A binder at this site on the DUF4387 domain-containing protein faces a mixed surface, where nonpolar side chains lie beside charged ones along β-strands. Covering the first kind risks stripping water from the second. No experimental data stand behind the binding outcomes described here, which were computed, as were the structures.

Target sequence: MTTISELCSLVRSKNAGPFVLTFDLMFTNEDNYARVRRTQPLTRSILAQLYKQKEEDIVLVYHDAARAIKASFPRPVYQGELADSDCYGGQQYVPLLSIQVPE

Starting minibinder, 75 residues: SNPADDLALLLFDNFMEGGPAAELRRQLIEHKKEVGGSPDMVNLVDRAIRKVDTIPSMKELEEELFELVLDFINQ

Co-folded model of the target and the binder:
């Protein structure tokens, strides 16, 4: 059993303005990227489920030249609401660490 | 982290965030200083700088630079 995080050389999250999260996964090893590209274990449906987003709000791109995956989606902001996400340090790339990658 | 993986990350940051070629060139020159003790890495970075100087299309430059660096990493 192999997780997507075990195949990555880099996993990070970045803000694109105050209301968009972007996730970058880089696979510099050629065989690792080929496996991820072939099996496509990261989908808009899985991301929507993991991050409680609408699937139509997810941008997901496999960048073959960079051997990387880019995913982004808007985050809602609730005025006057204390968000439990501060208690967990956000929903950066942690849910992605356990995604399984088929052979 | 090794210098070739660091170079791939430098390219990734530039192209995914839409950085200009002049800034990429400056960062490559700085990376060359950091790898100066490795002739293979110095050669690799010099080849990358030459591509920045000779390929005007950012789309083509991205493809050429990633091919150059990722092929080096995987040889």
């Amino acid at each position: 059993m192999t997780t997507i995080s075990e195949l990555c050389s880099l996993v990070r999250s970045k803000n694109a303005g105050p209301f968009v999260l972007t996730f970058d996964l880089m696979f510099t090893n050629e065989d690792n990227y080929a496996r991820v590209r072939r099996t496509q274990p990261l989908t808009r449906s899985i991301l929507a489920q993991l991050y409680k987003q609408k699937e139509e709000d997810i941008v997901l791109v496999y960048h073959d030249a960079a051997r990387a995956i880019k995913a982004s989606f808007p985050r809602p902001v609730y005025q006057g609401e204390l968000a439990d996400s501060d208690c967990y340090g956000g929903q950066q790339y942690v849910p992605l660490l356990s995604i399984q990658v088929p052979e | 982290s090794n210098p070739a993986d660091d170079l791939a990350l430098l390219l990734f940051d530039n192209f995914m965030e839409g950085g200009p070629a002049a800034e990429l060139r400056r960062q490559l020159i700085e990376h060359k200083k950091e790898v100066g003790g490795s002739p293979d890495m110095v050669n690799l970075v010099d080849r990358a700088i030459r591509k920045v100087d000779t390929i005007p299309s950012m789309k083509e430059l991205e493809e050429e630079l990633f091919e150059l660096v990722l092929d080096f990493i995987n040889q």

The starting design, which met the target through helices 1 and 4, served as the first lead.

## Variant 1: positions 8 and 17

A to D at position 8, together with E to D at position 17, reduced predicted binding. Both helix 1 residues had made only glancing contact, A8 with target M26 and T28, and E17 with target K14. The variant could not be placed reliably, and the two effects could not be separated.

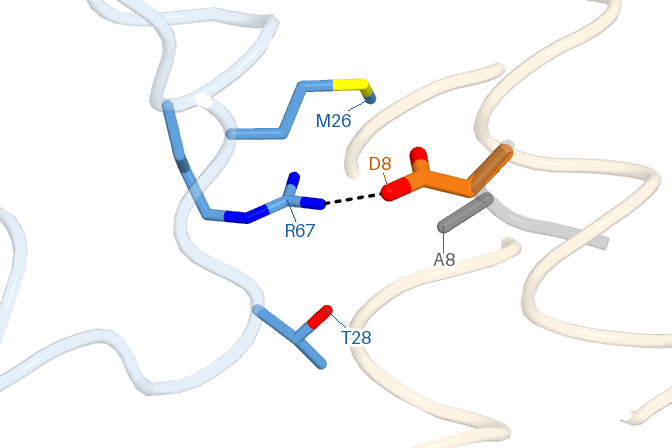
A to D at position 8, with the old side chain gray, the new one orange, and target M26, T28 and R67 blue. Each close-up shows one of several predicted models, with close polar atoms joined by dashes; the description keeps to bonds found in a majority of the models.

## Variant 2: position 70

With L to F at position 70, predicted binding was greatly improved. This helix 4 leucine had rested against target T28, A66 and R67. Phenylalanine kept those contacts and reached target M26, suggesting that the larger ring covered the nonpolar patch more fully. Binder E62 also gained contact with target A65. This variant became the current lead.

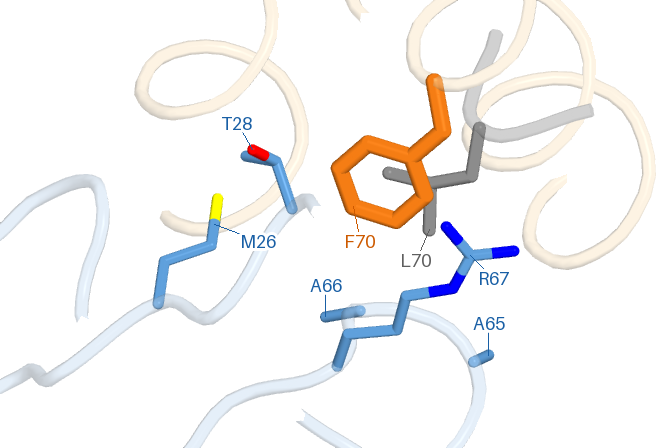
L to F at position 70, beside target M26, T28, A66 and R67.

## Variant 3: positions 14 and 66

Combining N to H at position 14 with F to W at position 66 was predicted to be helpful. Position 14 made no persistent target contact with either side chain. On helix 4, tryptophan retained the packing against target A65 and A66 and extended to M26, although binder F70 lost its contact with that methionine. The broader ring is a plausible cause of the gain, but neither substitution was tested alone. Both were carried forward.

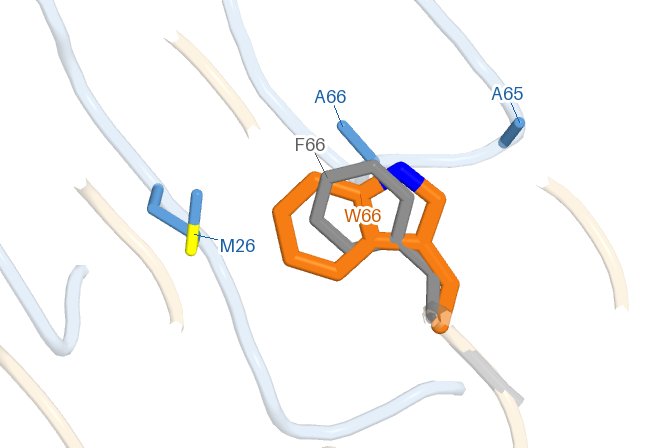
F to W at position 66, beside target M26, A65 and A66.

## Variant 4: position 74

Predicted binding was reduced by N to T at position 74. The asparagine, near the end of helix 4, had hydrogen-bonded to the backbone of target loop residue T28. Threonine only grazed that residue, probably because its shorter side chain could not span the gap.

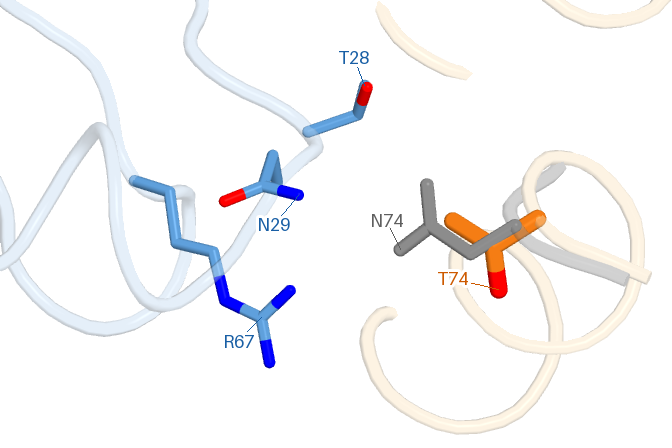
N to T at position 74, with target T28, N29 and R67.

## Variant 5: position 9

L to F at position 9 improved predicted binding. In the current lead, this helix 1 leucine had packed only against target R12. Phenylalanine spread across target L10, V11, R12, D24 and M26, while binder I73 lost contact with target T28. A flat ring can cover both nonpolar residues and the carbon stems of charged ones, which may explain its fit on these strands. F9 joined H14, W66 and F70 in the current lead.

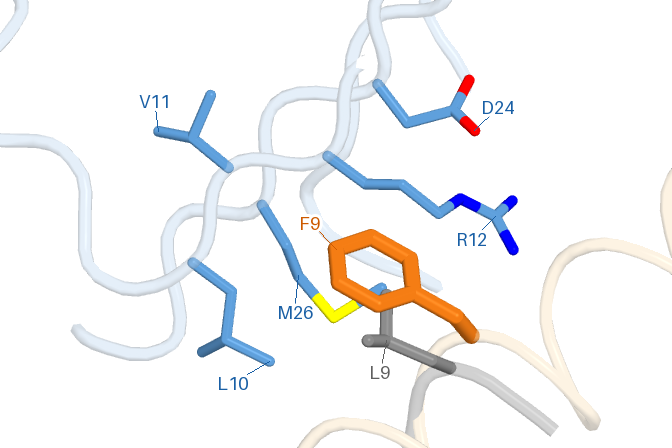
L to F at position 9, among target L10, V11, R12, D24 and M26.

## Variant 6: position 13

D to W at position 13 was predicted to be very harmful. The helix 1 aspartate had formed salt bridges with target R12 and K14, despite the nearby negative charge of target D24. No reliable complex emerged with tryptophan. Lost charge pairing and added bulk are both possible causes.

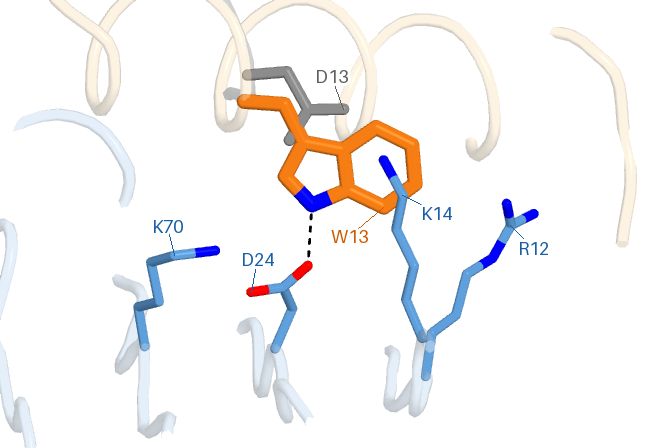
D to W at position 13, near target R12, K14, D24 and K70.

## Variant 7: position 73

After I to F at position 73, predicted binding was essentially unchanged. The ring preserved this helix 4 residue's contact with target L10 and added target T28, but binder N74 lost a hydrogen bond to that threonine. Gain and loss may have cancelled, and the substitution was not retained.

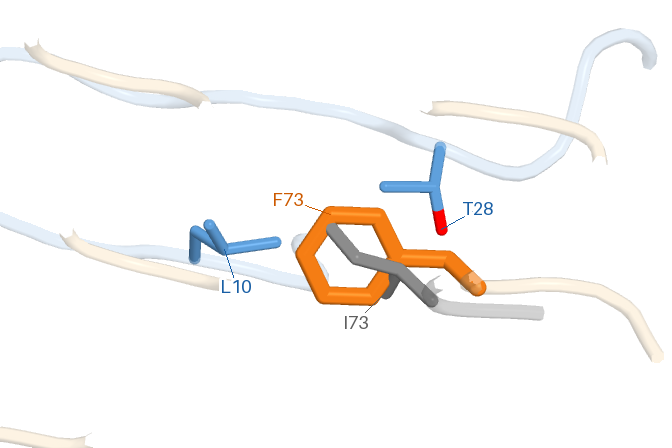
I to F at position 73, beside target L10 and T28.

## Variant 8: positions 62 and 74

E to N at position 62, paired with N to S at position 74, sharply reduced predicted binding. On helix 4, E62 had hydrogen-bonded to target H63 and packed against A65, whereas asparagine merely brushed the alanine. Serine at position 74 gave up the hydrogen bonds and close packing with target T28. Binder M16 also lost contact with target K70. Both shorter side chains appeared to fall short of their partners, though their shares of the loss were unresolved.

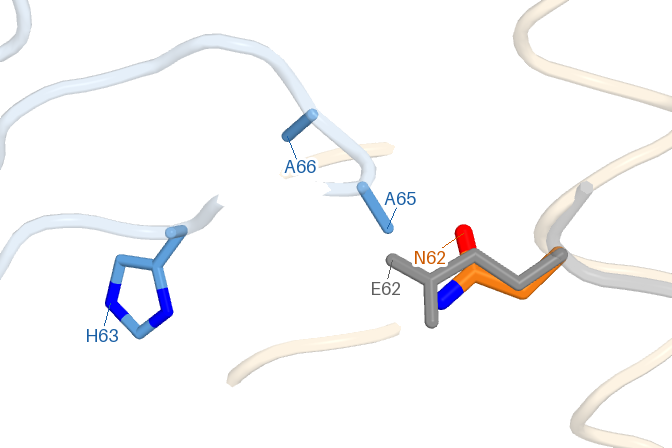
E to N at position 62, with target H63, A65 and A66.

## Variant 9: position 62

E to Y at position 62 was predicted to be harmful. Tyrosine kept neither the hydrogen bond to target H63 nor any other stable contact, suggesting that a bulky neutral ring could not replace the carboxylate. Binder F15 gained contact with target A66, but binder A8 and W66 parted from target M26 and A65, respectively.

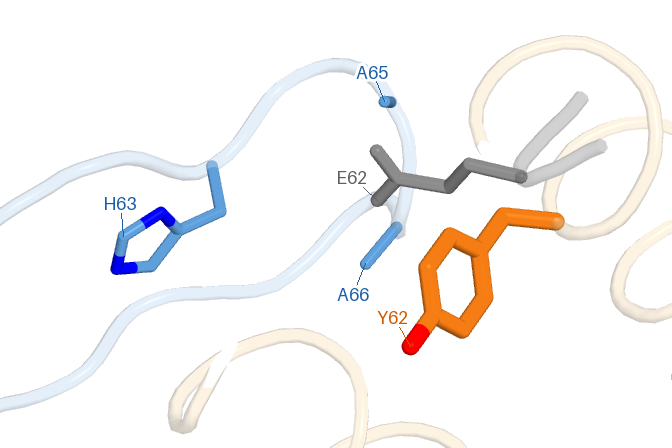
E to Y at position 62, near target H63, A65 and A66.

## Variant 10: position 8

Predicted binding was greatly reduced by A to D at position 8, this time made alone. In the current lead, alanine lay against target M26, whereas the aspartate variant had no dependable placement. Pressing a charge against methionine would probably cost hydration without supplying a polar partner, which is also consistent with variant 1.

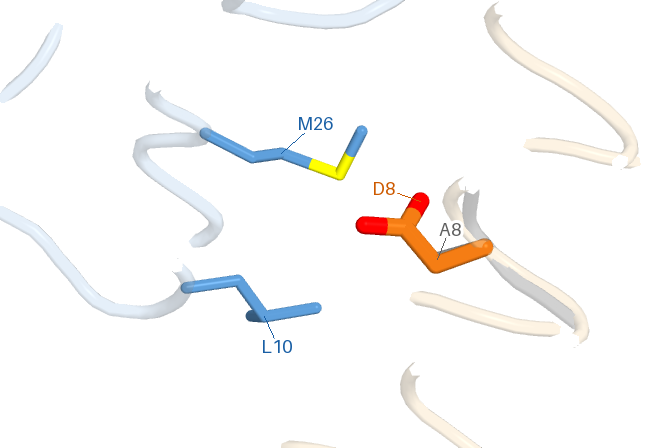
A to D at position 8, overlaid on the earlier design's pose, with target L10 and M26.

## Variant 11: positions 9 and 70

Restoring both leucines, F to L at position 9 and F to L at position 70, strongly reduced predicted binding. Binder L9 held target L10, R12 and M26 but lost V11 and D24. Binder L70 no longer reached target M26, nor did binder F12. The smaller side chains seemed to leave the strands less well covered.

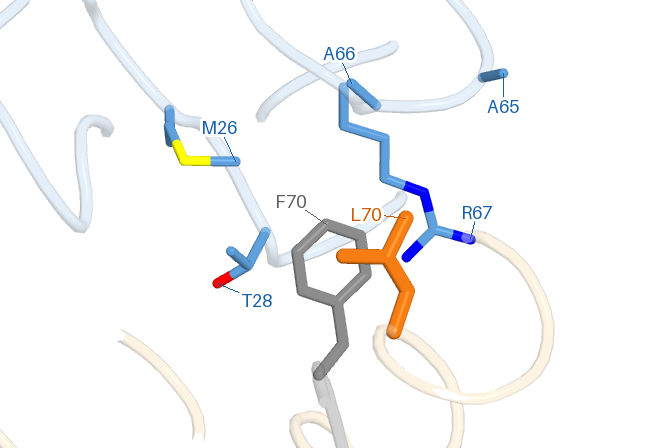
F to L at position 70, with target M26, T28, A66 and R67.

## Variant 12: position 62

E to R at position 62 was predicted to be highly harmful. Arginine lost the hydrogen bond to target H63 and scarcely reached A65. Binder W66 gained a hydrogen bond to that alanine's backbone, but binder A8, F9 and M16 each lost packing. The longer, oppositely charged side chain may have shifted how helix 1 sat on the target.

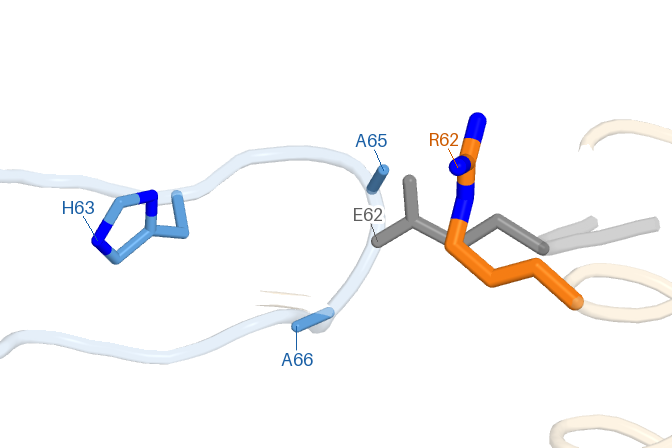
E to R at position 62, beside target H63, A65 and A66.

## Variant 13: position 9

With F to R at position 9, predicted binding was greatly reduced. The ring's broad footprint on the strands shrank to target R12 alone, and that contact now brought positive charges together. Repulsion and lost nonpolar coverage probably both contributed.

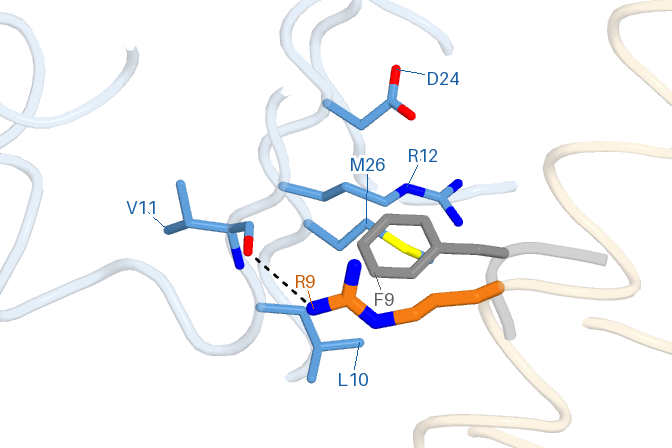
F to R at position 9, among target L10, V11, R12, D24 and M26.

## Variant 14: position 70

On its own, F to L at position 70 reduced predicted binding. Leucine stayed against target T28 and R67 but lost M26 and A66, and binder F9 and F12 also gave up some packing. The penalty was milder than in variant 11, implying that the rings at positions 9 and 70 each contributed.

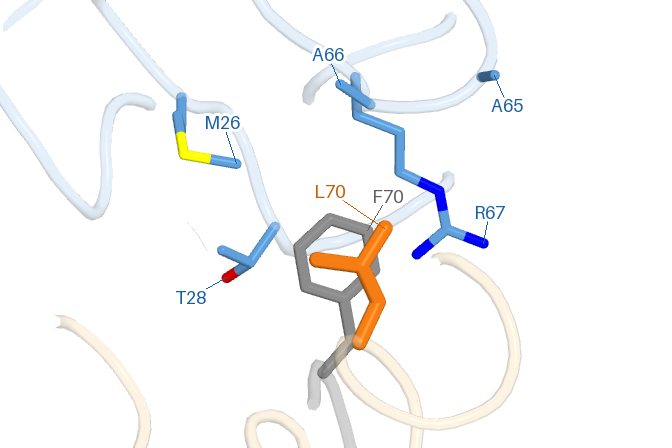
F to L at position 70, near target M26, T28, A66 and R67.

## Variant 15: position 15

F to H at position 15 was predicted to be harmful. This helix 1 position was peripheral, with phenylalanine skimming target H63 and histidine skimming target A65, so its own contacts explained little. The effect may have been indirect, since binder E62 lost its hold on target H63 and A65, and binder W66 also left that alanine.

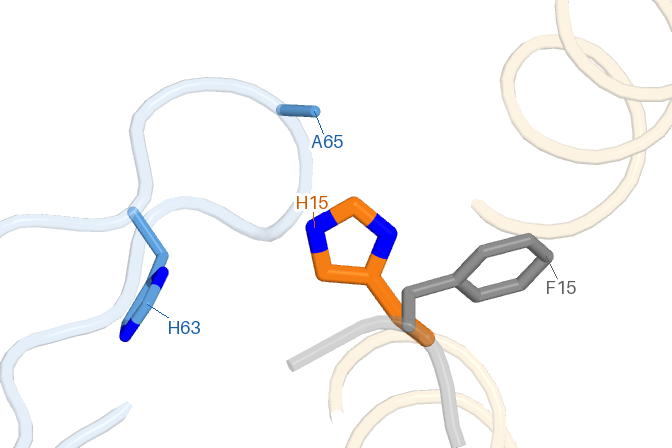
F to H at position 15, with target H63 and A65.

## Variant 16: position 70

Predicted binding was severely reduced by F to K at position 70. Lysine lost the ring's packing and set a positive charge near target R67, while binder N74 lost its hydrogen bond to the backbone of target T28. A new salt bridge from binder E67 to target R67 was apparently too little compensation.

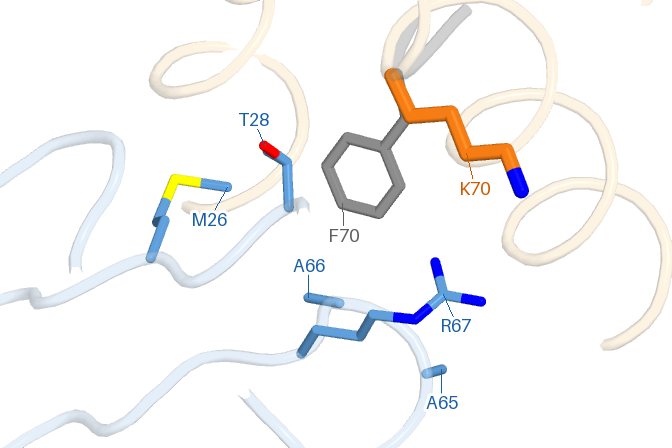
F to K at position 70, beside target M26, T28, A66 and R67.

## Variant 17: position 12

F to Y at position 12 reduced predicted binding. The helix 1 phenylalanine had nestled among target D24, M26, H63, A66, A68 and K70. Tyrosine added a hydrogen bond to target D24 but lost H63 and K70, and contacts shifted at binder D5, A8 and F9. Accommodating the hydroxyl may have cost more packing than the bond repaid.

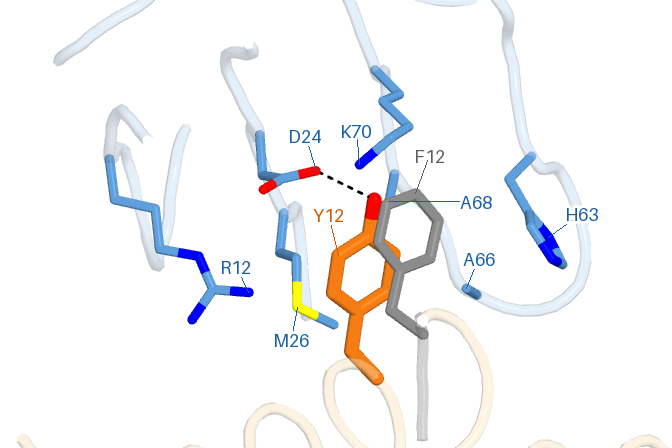
F to Y at position 12, among target D24, M26, H63, A66, A68 and K70.

## Final design and site preferences

Variant 5 was the best design overall, with greatly improved predicted binding relative to the start and a confidently modelled interface. It carried L to F at positions 9 and 70, N to H at position 14, and F to W at position 66.

Final sequence: SNPADDLAFLLFDHFMEGGPAAELRRQLIEHKKEVGGSPDMVNLVDRAIRKVDTIPSMKELEEELWELVFDFINQ

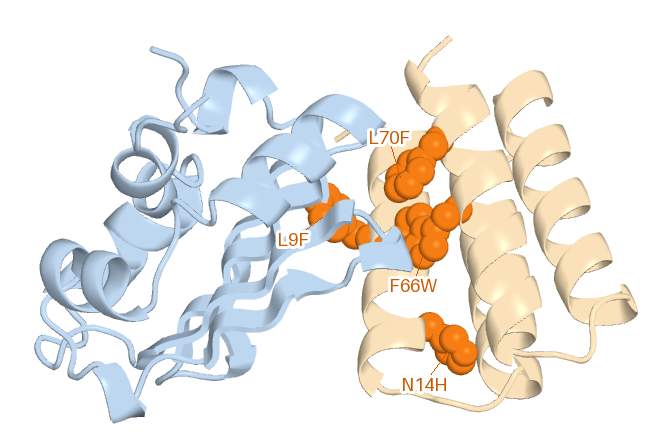
The final complex, with the target pale blue, the binder pale orange, and side chains that differ from the start as orange spheres.

The predictions favor an aromatic cluster around target M26, built from phenylalanine at binder positions 9, 12 and 70, with a small, uncharged alanine at position 8. Binder W66 fits this cluster, although its benefit was seen only alongside H14. Around it, they favor polar side chains of suitable charge and reach: aspartate at position 13 for target R12 and K14, glutamate at 62 for target H63, and asparagine at 74 for the backbone of target T28.

The predictions disfavor aspartate at binder position 8, positive charge at 9, 62 or 70, and leucine in place of the rings at 9 and 70. They also argue against a shorter side chain at 74, tyrosine at 12 and histidine at 15. Aromatic bulk was no general remedy, since it left predicted binding unchanged at position 73 and reduced it when it replaced the acidic residues at 13 and 62.